Designing a minibinder against a DUF721 domain-containing protein

The target is a DUF721 domain-containing protein from the Parcubacteria group.

Target sequence: MFNISNFLEKFKNITPPNKFIKDIFISVVKNTTNILLKKNDLDVRNGTIFISTDPIIKNEIFLQKDEIMKQIVKNLNKYKKTIRDMR

Starting binder: MSIAGYKAYLREIDDKIPEAYELLGEHITLLNYVEKDDPDNVEYAEGLKRNIKELRAIIKMFKALKRQTERMLAAAEAAAQ

This is the structural model for those sequences.
């Protein structure tokens, strides 16, 4: 019998582009904190979203870190494992 | 191959077909997003298109294997009468 066990494996590692992840993150932060981030404020590397803003703005966002991360996971849905943290 | 072997193989194929369709839908959804909202990301879009073509071919192959295995199982069951 023809072995079919591994035919689909190469397709399971598809990840969304960083622009998709940034768009979701910006929407979530707006909804939770009412702070509007720009794409240039964000960098996505190795499963982590890095926020480069004024320290006062960053501190206000991070007061809501747990809720923001919860909403990111929810909104990423099937891609939820792509992002594990925000810093 | 035994009757039990054919039945196990059919179960594996029946598990893989929905999984392949889910992966296909995922790739199509991402391709639609990229072409609309990230059009300069040409190499990523081309990778998705190649994967979609391969997934469609794999689904056709799984369906053909299912039909072949069903015929072989029926023959084996008849021979065991």
């Amino acid at each position: 019998m023809f072995n079919i066990s591994n035919f689909l494996e190469k397709f399971k590692n598809i990840t969304p582009p960083n622009k998709f992840i940034k768009d979701i993150f910006i929407s979530v932060v707006k909804n939770t904190t009412n702070i509007l981030l720009k794409k240039n404020d964000l960098d996505v590397r190795n499963g982590t979203i890095f926020i480069s803003t004024d320290p006062i703005i960053k501190n206000e966002i991070f007061l809501q870190k747990d809720e923001i991360m919860k909403q990111i996971v929810k909104n990423l849905n099937k891609y939820k494992k792509t992002i594990r943290d925000m810093r | 191959m035994s009757i039990a072997g054919y039945k196990a193989y059919l179960r594996e194929i029946d598990d893989k077909i929905p999984e392949a369709y889910e992966l296909l839908g995922e790739h199509i959804t991402l391709l639609n997003y990229v072409e609309k909202d990230d059009p300069d990301n040409v190499e990523y879009a081309e990778g998705l298109k190649r994967n979609i073509k391969e997934l469609r071919a794999i689904i056709k192959m799984f369906k053909a294997l299912k039909r072949q295995t069903e015929r072989m199982l029926a023959a084996a069951e008849a021979a065991a009468q």

All structures and binding outcomes here are computer predictions, not laboratory measurements.

The first candidate, I13K/Y33N/N51L, is predicted to diminish binding relative to the starting design. The binder's Tyr33, in helix 1, packs on target Pro17 and Phe20 and hydrogen-bonds to Asp23 and the Phe20 backbone, whereas the shorter Asn33 holds no steady contact. Lys13 and Leu51 keep their predecessors' partners, so the missing ring is the likeliest cause. The starting design remains the running best.

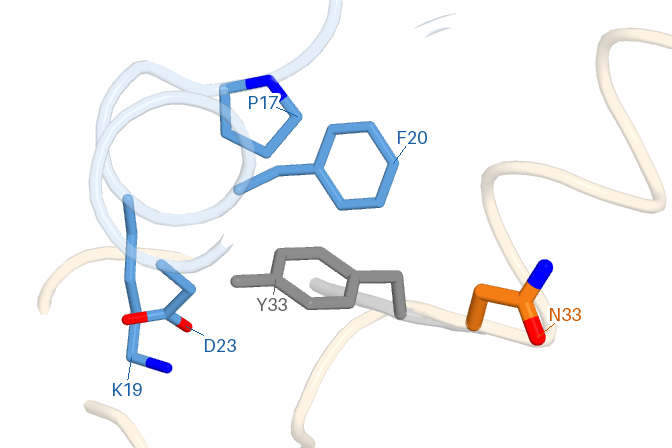
Y33N near target Pro17, Phe20 and Asp23, with the old side chain in gray, the new one in orange and target residues in blue. Each close-up shows one of several predicted models, with close polar atoms joined by dashes; the text goes by what most predictions agree on, which may be fewer bonds.

E26Q/N51D scores above the starting design. In helix 1, Glu26 lies against target Ile14 and Lys78, and the neutral Gln26 lies against Lys78 and Tyr79. In helix 2, Asp51 touches target Phe11 just as Asn51 does. The new contact with Tyr79 may explain the gain, though neither replacement is tested alone. Both carry forward in the new running best.

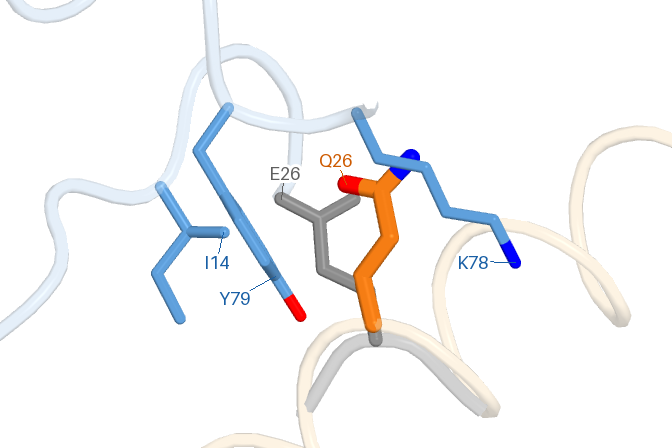
E26Q with target Ile14, Lys78 and Tyr79.

D51N/E54R/L55E, all in helix 2, falls below the running best. Each position still touches target Phe11, but Arg54 cannot keep the salt bridge from Glu54 to target Lys10, and Glu55 sets a charge against a ring that leucine suits better. Either could outweigh the contact Asn51 adds with target Ile14.

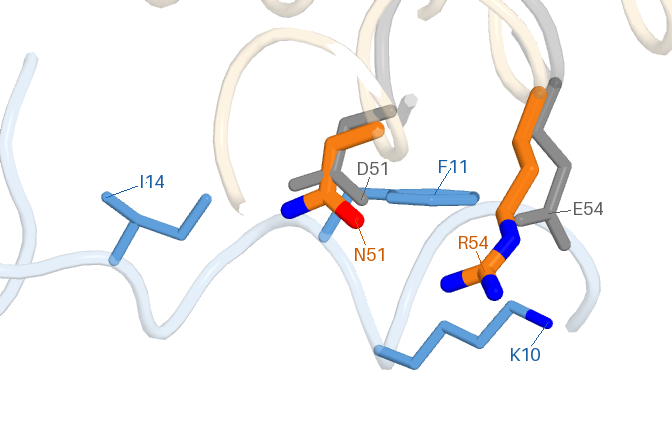
E54R and D51N with target Lys10, Phe11 and Ile14.

Predicted binding diminishes with Y9T/L23A, which shrinks two side chains in helix 1. Tyr9 covers target Met1 and Phe2 and hydrogen-bonds to the Phe2 backbone, while Thr9 has no lasting contact. Leu23 spans target Leu8, Phe11 and Lys12, but Ala23 only grazes Phe11. Less nonpolar surface is probably buried.

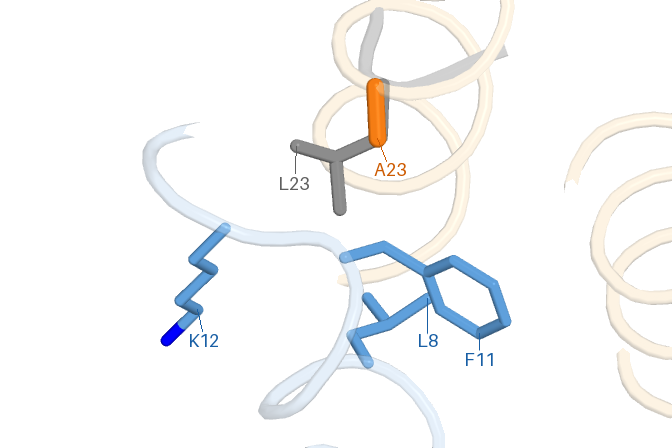
L23A with target Leu8, Phe11 and Lys12.

Y9W/I13W/L55V scores about level with the running best and is not kept. Trp13 takes over the packing on target Ile4, and Val55 stays on Phe11. Trp9 loses the contacts of Tyr9, and the binder's hydrogen bonds to target Ser5 disappear. These losses are either cheap or offset, which suggests that Leu23 matters more than Tyr9 in the previous candidate.

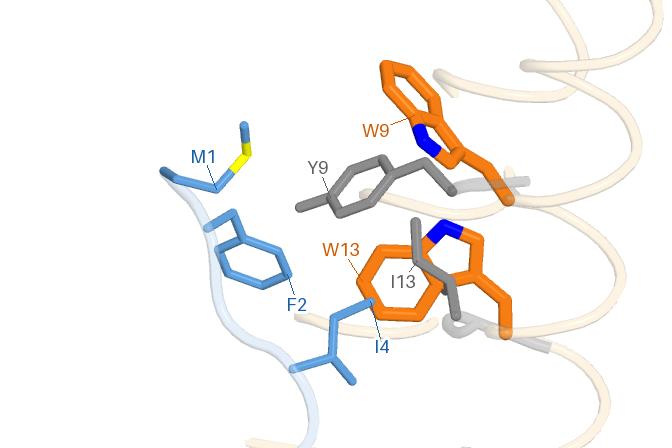
Y9W and I13W with target Met1, Phe2 and Ile4.

E22A/L30R is predicted to diminish binding sharply. Neither Glu22 nor Ala22 steadily touches the target. Leu30, in helix 1, sits among target Ile14, Pro16 and Tyr79; Arg30 keeps Ile14 but otherwise turns to Pro17 and the Thr15 backbone. The binder's Gln26 also loses Lys78 and Tyr79. A long, charged side chain seems a poor fit for this largely nonpolar site.

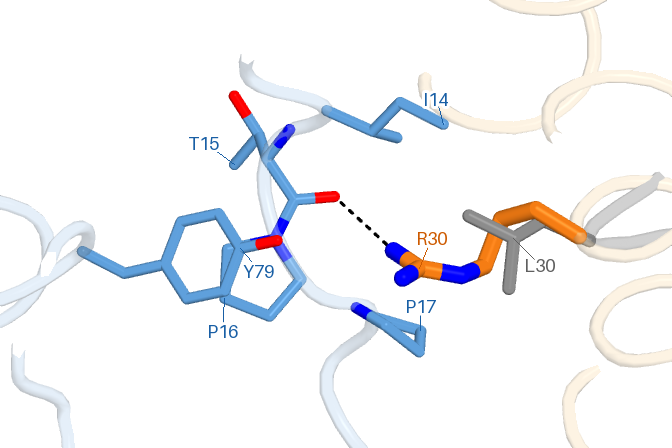
L30R with target Ile14, Thr15, Pro16, Pro17 and Tyr79, the old binder laid onto the new pose.

At the same positions, E22K/L30I scores far below the running best. Ile30 keeps all the partners of Leu30, and Lys22 has no steady contact, so the contacts do not explain the drop. The site may need leucine's exact shape, or losing the negative charge at binder position 22 may hurt both candidates.

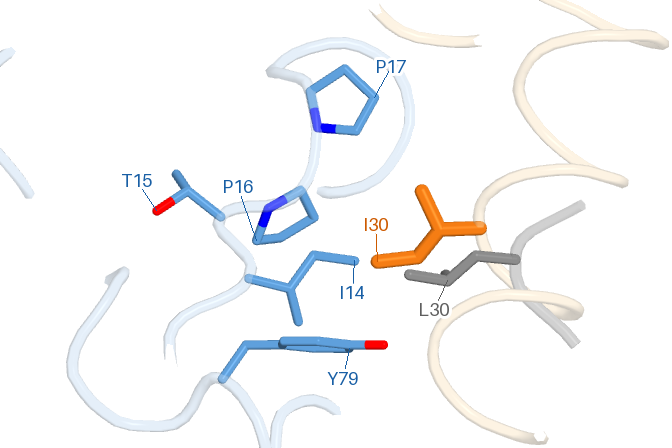
L30I with target Ile14, Pro16 and Tyr79.

For A20G/H27F/L30E, predicted binding falls steeply, and no reliable pose emerges. In the running best, these helix 1 positions make a strip of contacts: Ala20 on target Leu8, His27 on Phe11 and Ile14, and Leu30 in its nonpolar site. Burying a carboxylate at position 30 is a plausible cause, but the new contacts are unknown.

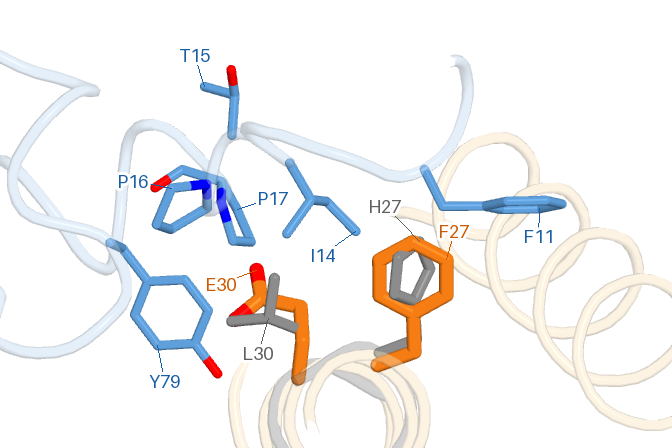
L30E and H27F with target Phe11, Ile14, Pro16 and Tyr79, the variant laid onto the earlier design's pose.

E12R/A20I/Y44H lands far below the running best, also without a trustworthy pose. It replaces Glu12, which packs on target Ile4 and hydrogen-bonds to Ser5, and adds bulk where Ala20 meets target Leu8. It also removes Tyr44 of helix 2, which rests on target Pro17 and hydrogen-bonds to the Thr15 backbone. Histidine may be too short for that bond, though any of the three could be responsible.

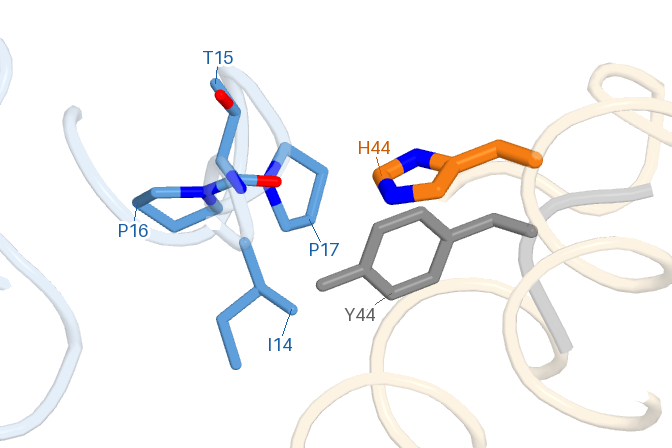
Y44H with target Ile14, Thr15, Pro16 and Pro17.

A20G/D51N/M72E leaves predicted binding essentially unchanged and is not adopted. Gly20 only brushes target Leu8, Asn51 stays on Phe11, and binder position 72 has no steady contact either way. Glycine thus seems tolerable at position 20. The harmless return to Asn51 also hints that Gln26 supplies the earlier gain.

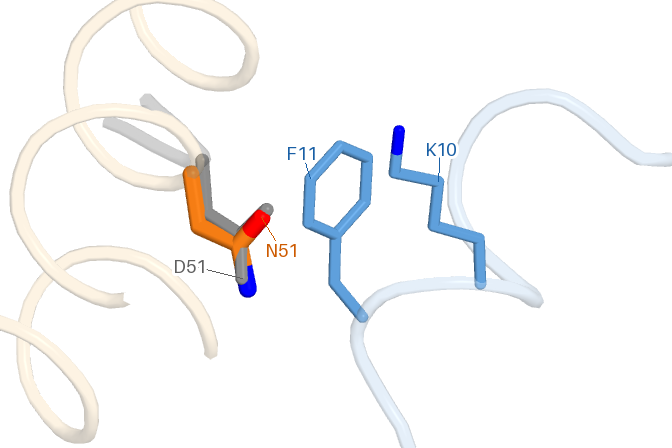
D51N with target Lys10 and Phe11.

A large loss of predicted binding follows E12F/Y44Q/M61I. Phe12 packs on target Ile4 and Ser5, but its ring cannot make the hydrogen bond of Glu12. Gln44 loses the bond to the target's Thr15 backbone and scarcely reaches Pro17. In helix 2, Met61 lies on target Phe2 and Phe7, while the shorter Ile61 only skims Phe7. Several separate patches weaken together, so the blame cannot be divided.

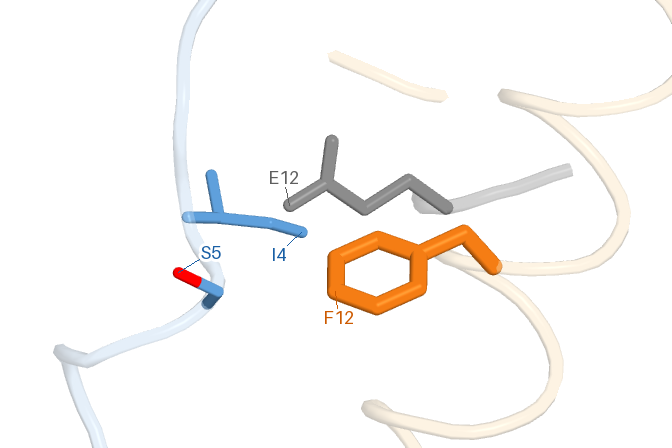
E12F with target Ile4 and Ser5.

L23F/T29Y/L55F scores well below the running best by a wide margin. Phe23 loses target Phe11, while Phe55 keeps it and adds Leu8. Tyr29 reaches target Phe20, where Thr29 only grazes Tyr79. Despite these additions, the binder's Glu19 loses its salt bridge to Lys12, Ile58 leaves Phe11 and Phe62 leaves Leu8. The extra rings may crowd a surface that leucines already fill.

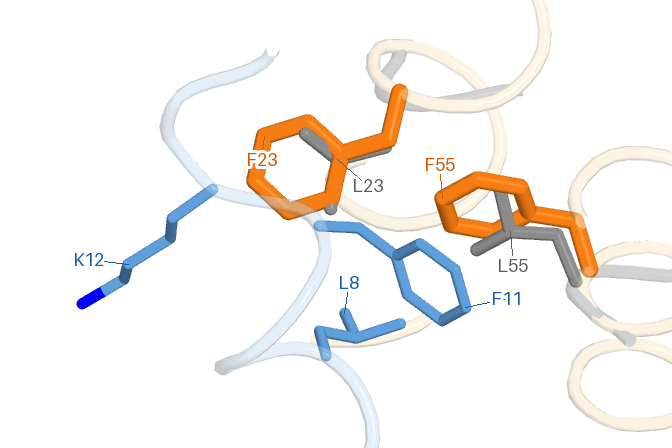
L23F and L55F with target Leu8, Phe11 and Lys12.

L23E/M61F/L65N is predicted to diminish binding. Glu23 gives up target Leu8 and forms no salt bridge with the neighboring Lys12. Phe61 keeps the contacts of Met61, but Asn65, further along helix 2, barely meets the target Phe2 that Leu65 packs against. Polar side chains probably cover these hydrophobic spots less well.

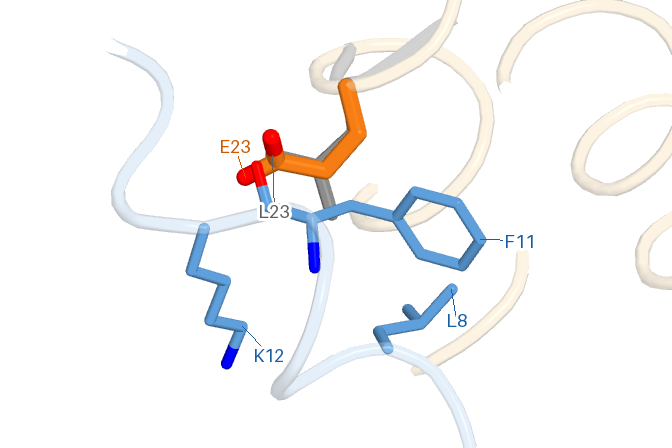
L23E with target Leu8, Phe11 and Lys12.

E19P/Y33R/D38T drops far below the running best. Glu19 packs on target Leu8 and pairs with Lys12; Pro19 loses the salt bridge and most of that packing, and proline may also distort helix 1. Arg33 still touches target Phe20, and Thr38, in the binder's loop, still touches Lys19. A new salt bridge from binder Asp40 to Lys19 evidently does not compensate.

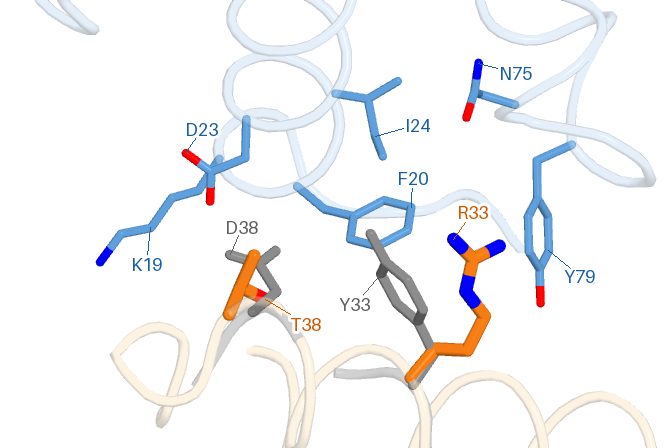
Y33R and D38T with target Lys19, Phe20 and Asp23, the old binder laid onto the new pose.

With D38T/E54T, predicted binding diminishes. Thr54 stays on target Phe11 but loses the salt bridge to Lys10. Thr38 lets go of target Lys19, as does the backbone of binder Asp37. Both replacements remove an acid beside a target lysine, and as with E54R, the loss is consistent with a useful charge pair at position 54.

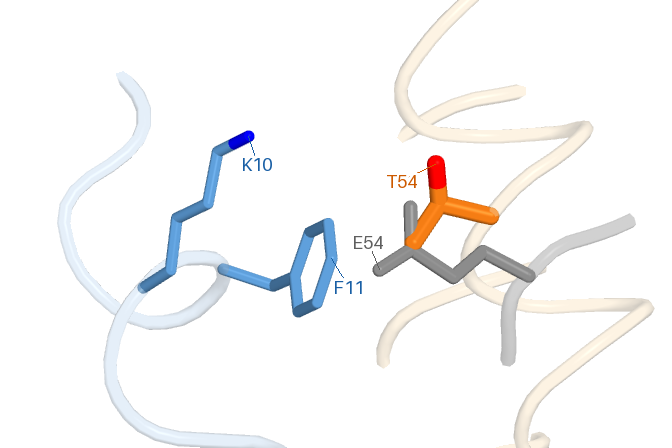
E54T with target Lys10 and Phe11.

E19W/Y33M/I58K also scores below the running best. Trp19 lies on target Leu8 and Lys12 without the salt bridge, and Met33 keeps the contact with Phe20. In helix 2, Ile58 touches target Phe7 and Phe11, but Lys58 reaches only Phe7. The binder's Gln26 also parts from Lys78 and Tyr79, leaving several possible causes.

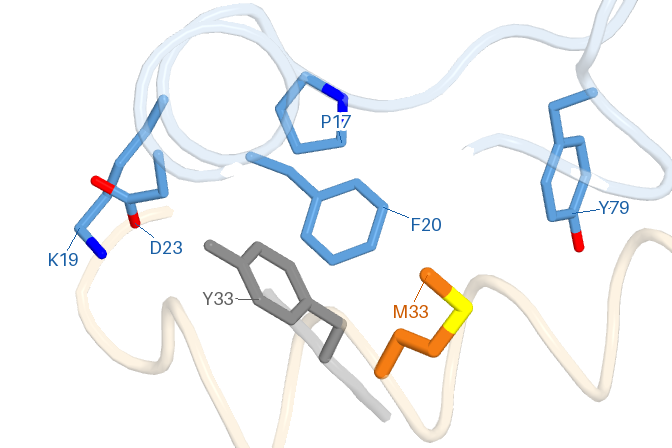
Y33M with target Pro17, Lys19, Phe20, Asp23 and Tyr79.

Y33Q/D37Y is predicted to diminish binding greatly. Gln33 barely reaches target Phe20. Tyr37, at the end of helix 1, does pack on that ring, but the backbone hydrogen bond from Asp37 to target Lys19 is gone. A tyrosine one turn along the helix apparently cannot stand in for Tyr33, and losing the acid near Lys19 may add to the cost.

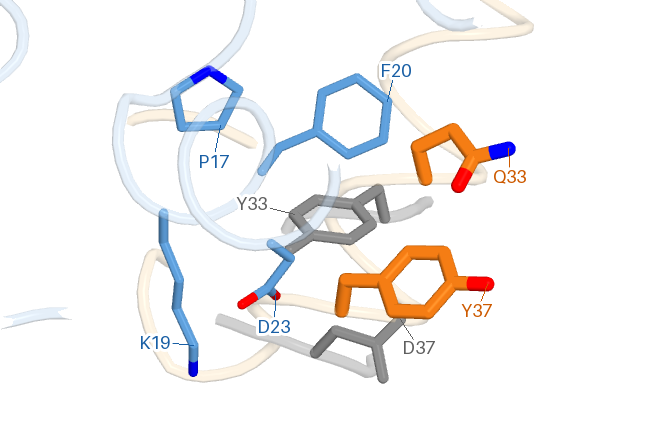
Y33Q and D37Y with target Pro17, Lys19, Phe20 and Asp23.

A20G/E22D/I58T is predicted to boost binding. Where Glu22 has no steady partner, the shorter Asp22 packs on target Lys78 and forms a salt bridge with it. Gly20 and Thr58 both pack less than before, grazing target Leu8 and, for Thr58, Phe7. The salt bridge is the likeliest source of the gain, and it suggests that alanine or lysine here may have contributed to the earlier drops. All three replacements carry forward in the new running best.

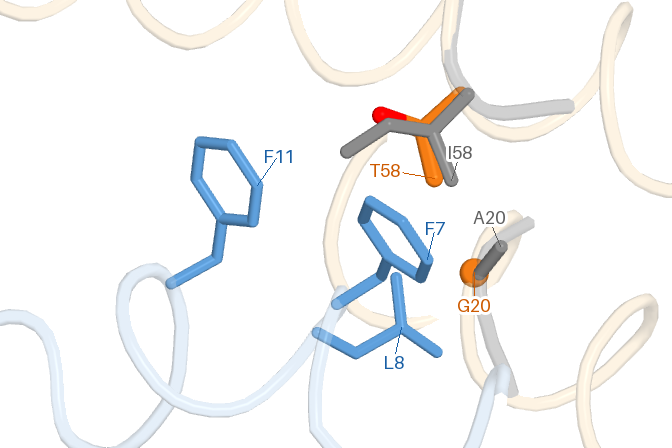
I58T and A20G with target Phe7, Leu8 and Phe11.

P18V/E70Q/M72E scores about the same as this running best and is set aside. None of these positions, one in helix 1 and two in helix 2, steadily touches the target before or after. The bond from binder Glu12 to target Ser5 and the packing of Leu65 on Phe2 lapse at no clear cost.

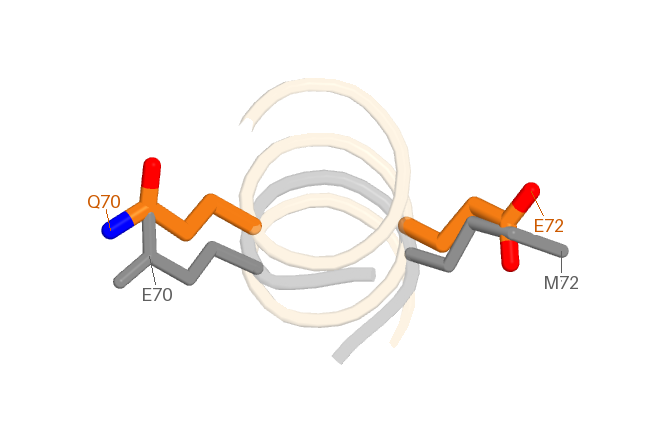
M72E and E70Q, with no target residue close enough to be drawn.

The best design overall carries A20G/E22D/E26Q/N51D/I58T. It scores far above the starting design, and its predicted interface is confident.

Final binder: MSIAGYKAYLREIDDKIPEGYDLLGQHITLLNYVEKDDPDNVEYAEGLKRDIKELRATIKMFKALKRQTERMLAAAEAAAQ

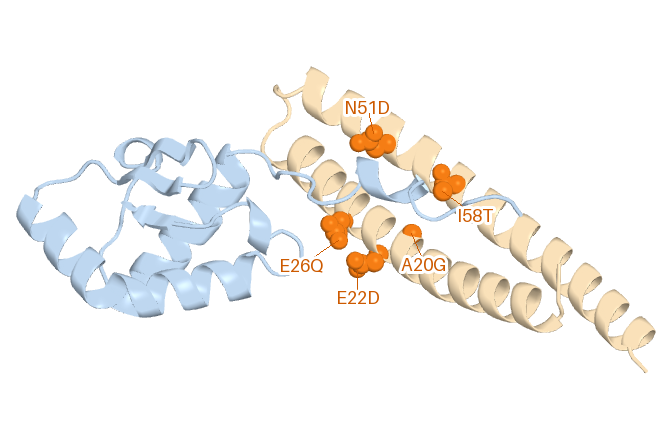
The final complex, with the target in pale blue, the binder in pale orange and side chains that differ from the start as orange spheres.

The predictions favor a nonpolar core of well-fitted side chains, although every inference rests on grouped replacements. Binder Leu23 covers target Leu8, Phe11 and Lys12, and Leu30 sits among Ile14, Pro16, Phe20 and Tyr79; every candidate that replaces either scores lower. His27 and a hydrophobic residue at position 55 flank target Phe11, while Met61, Phe62 and Leu65 cover the patch formed by Phe2, Ile4, Phe7 and Leu8. Tyrosines are favored at binder positions 33 and 44, where they combine packing around target Pro17 with hydrogen bonds.

Around that core, the predictions favor acids facing the target's lysines: Glu19 with Lys12, Asp22 with Lys78, Glu54 with Lys10, and Asp37 and Asp38 near Lys19. Gln26 adds packing on target Lys78 and Tyr79 and a backbone hydrogen bond to Tyr79. Binder positions 9, 13, 18, 51, 70 and 72 appear more forgiving, and small residues are tolerated at 20 and 58. The changes to avoid are charges at 23, 30 or 55, added bulk at 23 and 55 together, proline at 19, and the loss of either tyrosine at 33 and 44 or of the acids that pair with target lysines.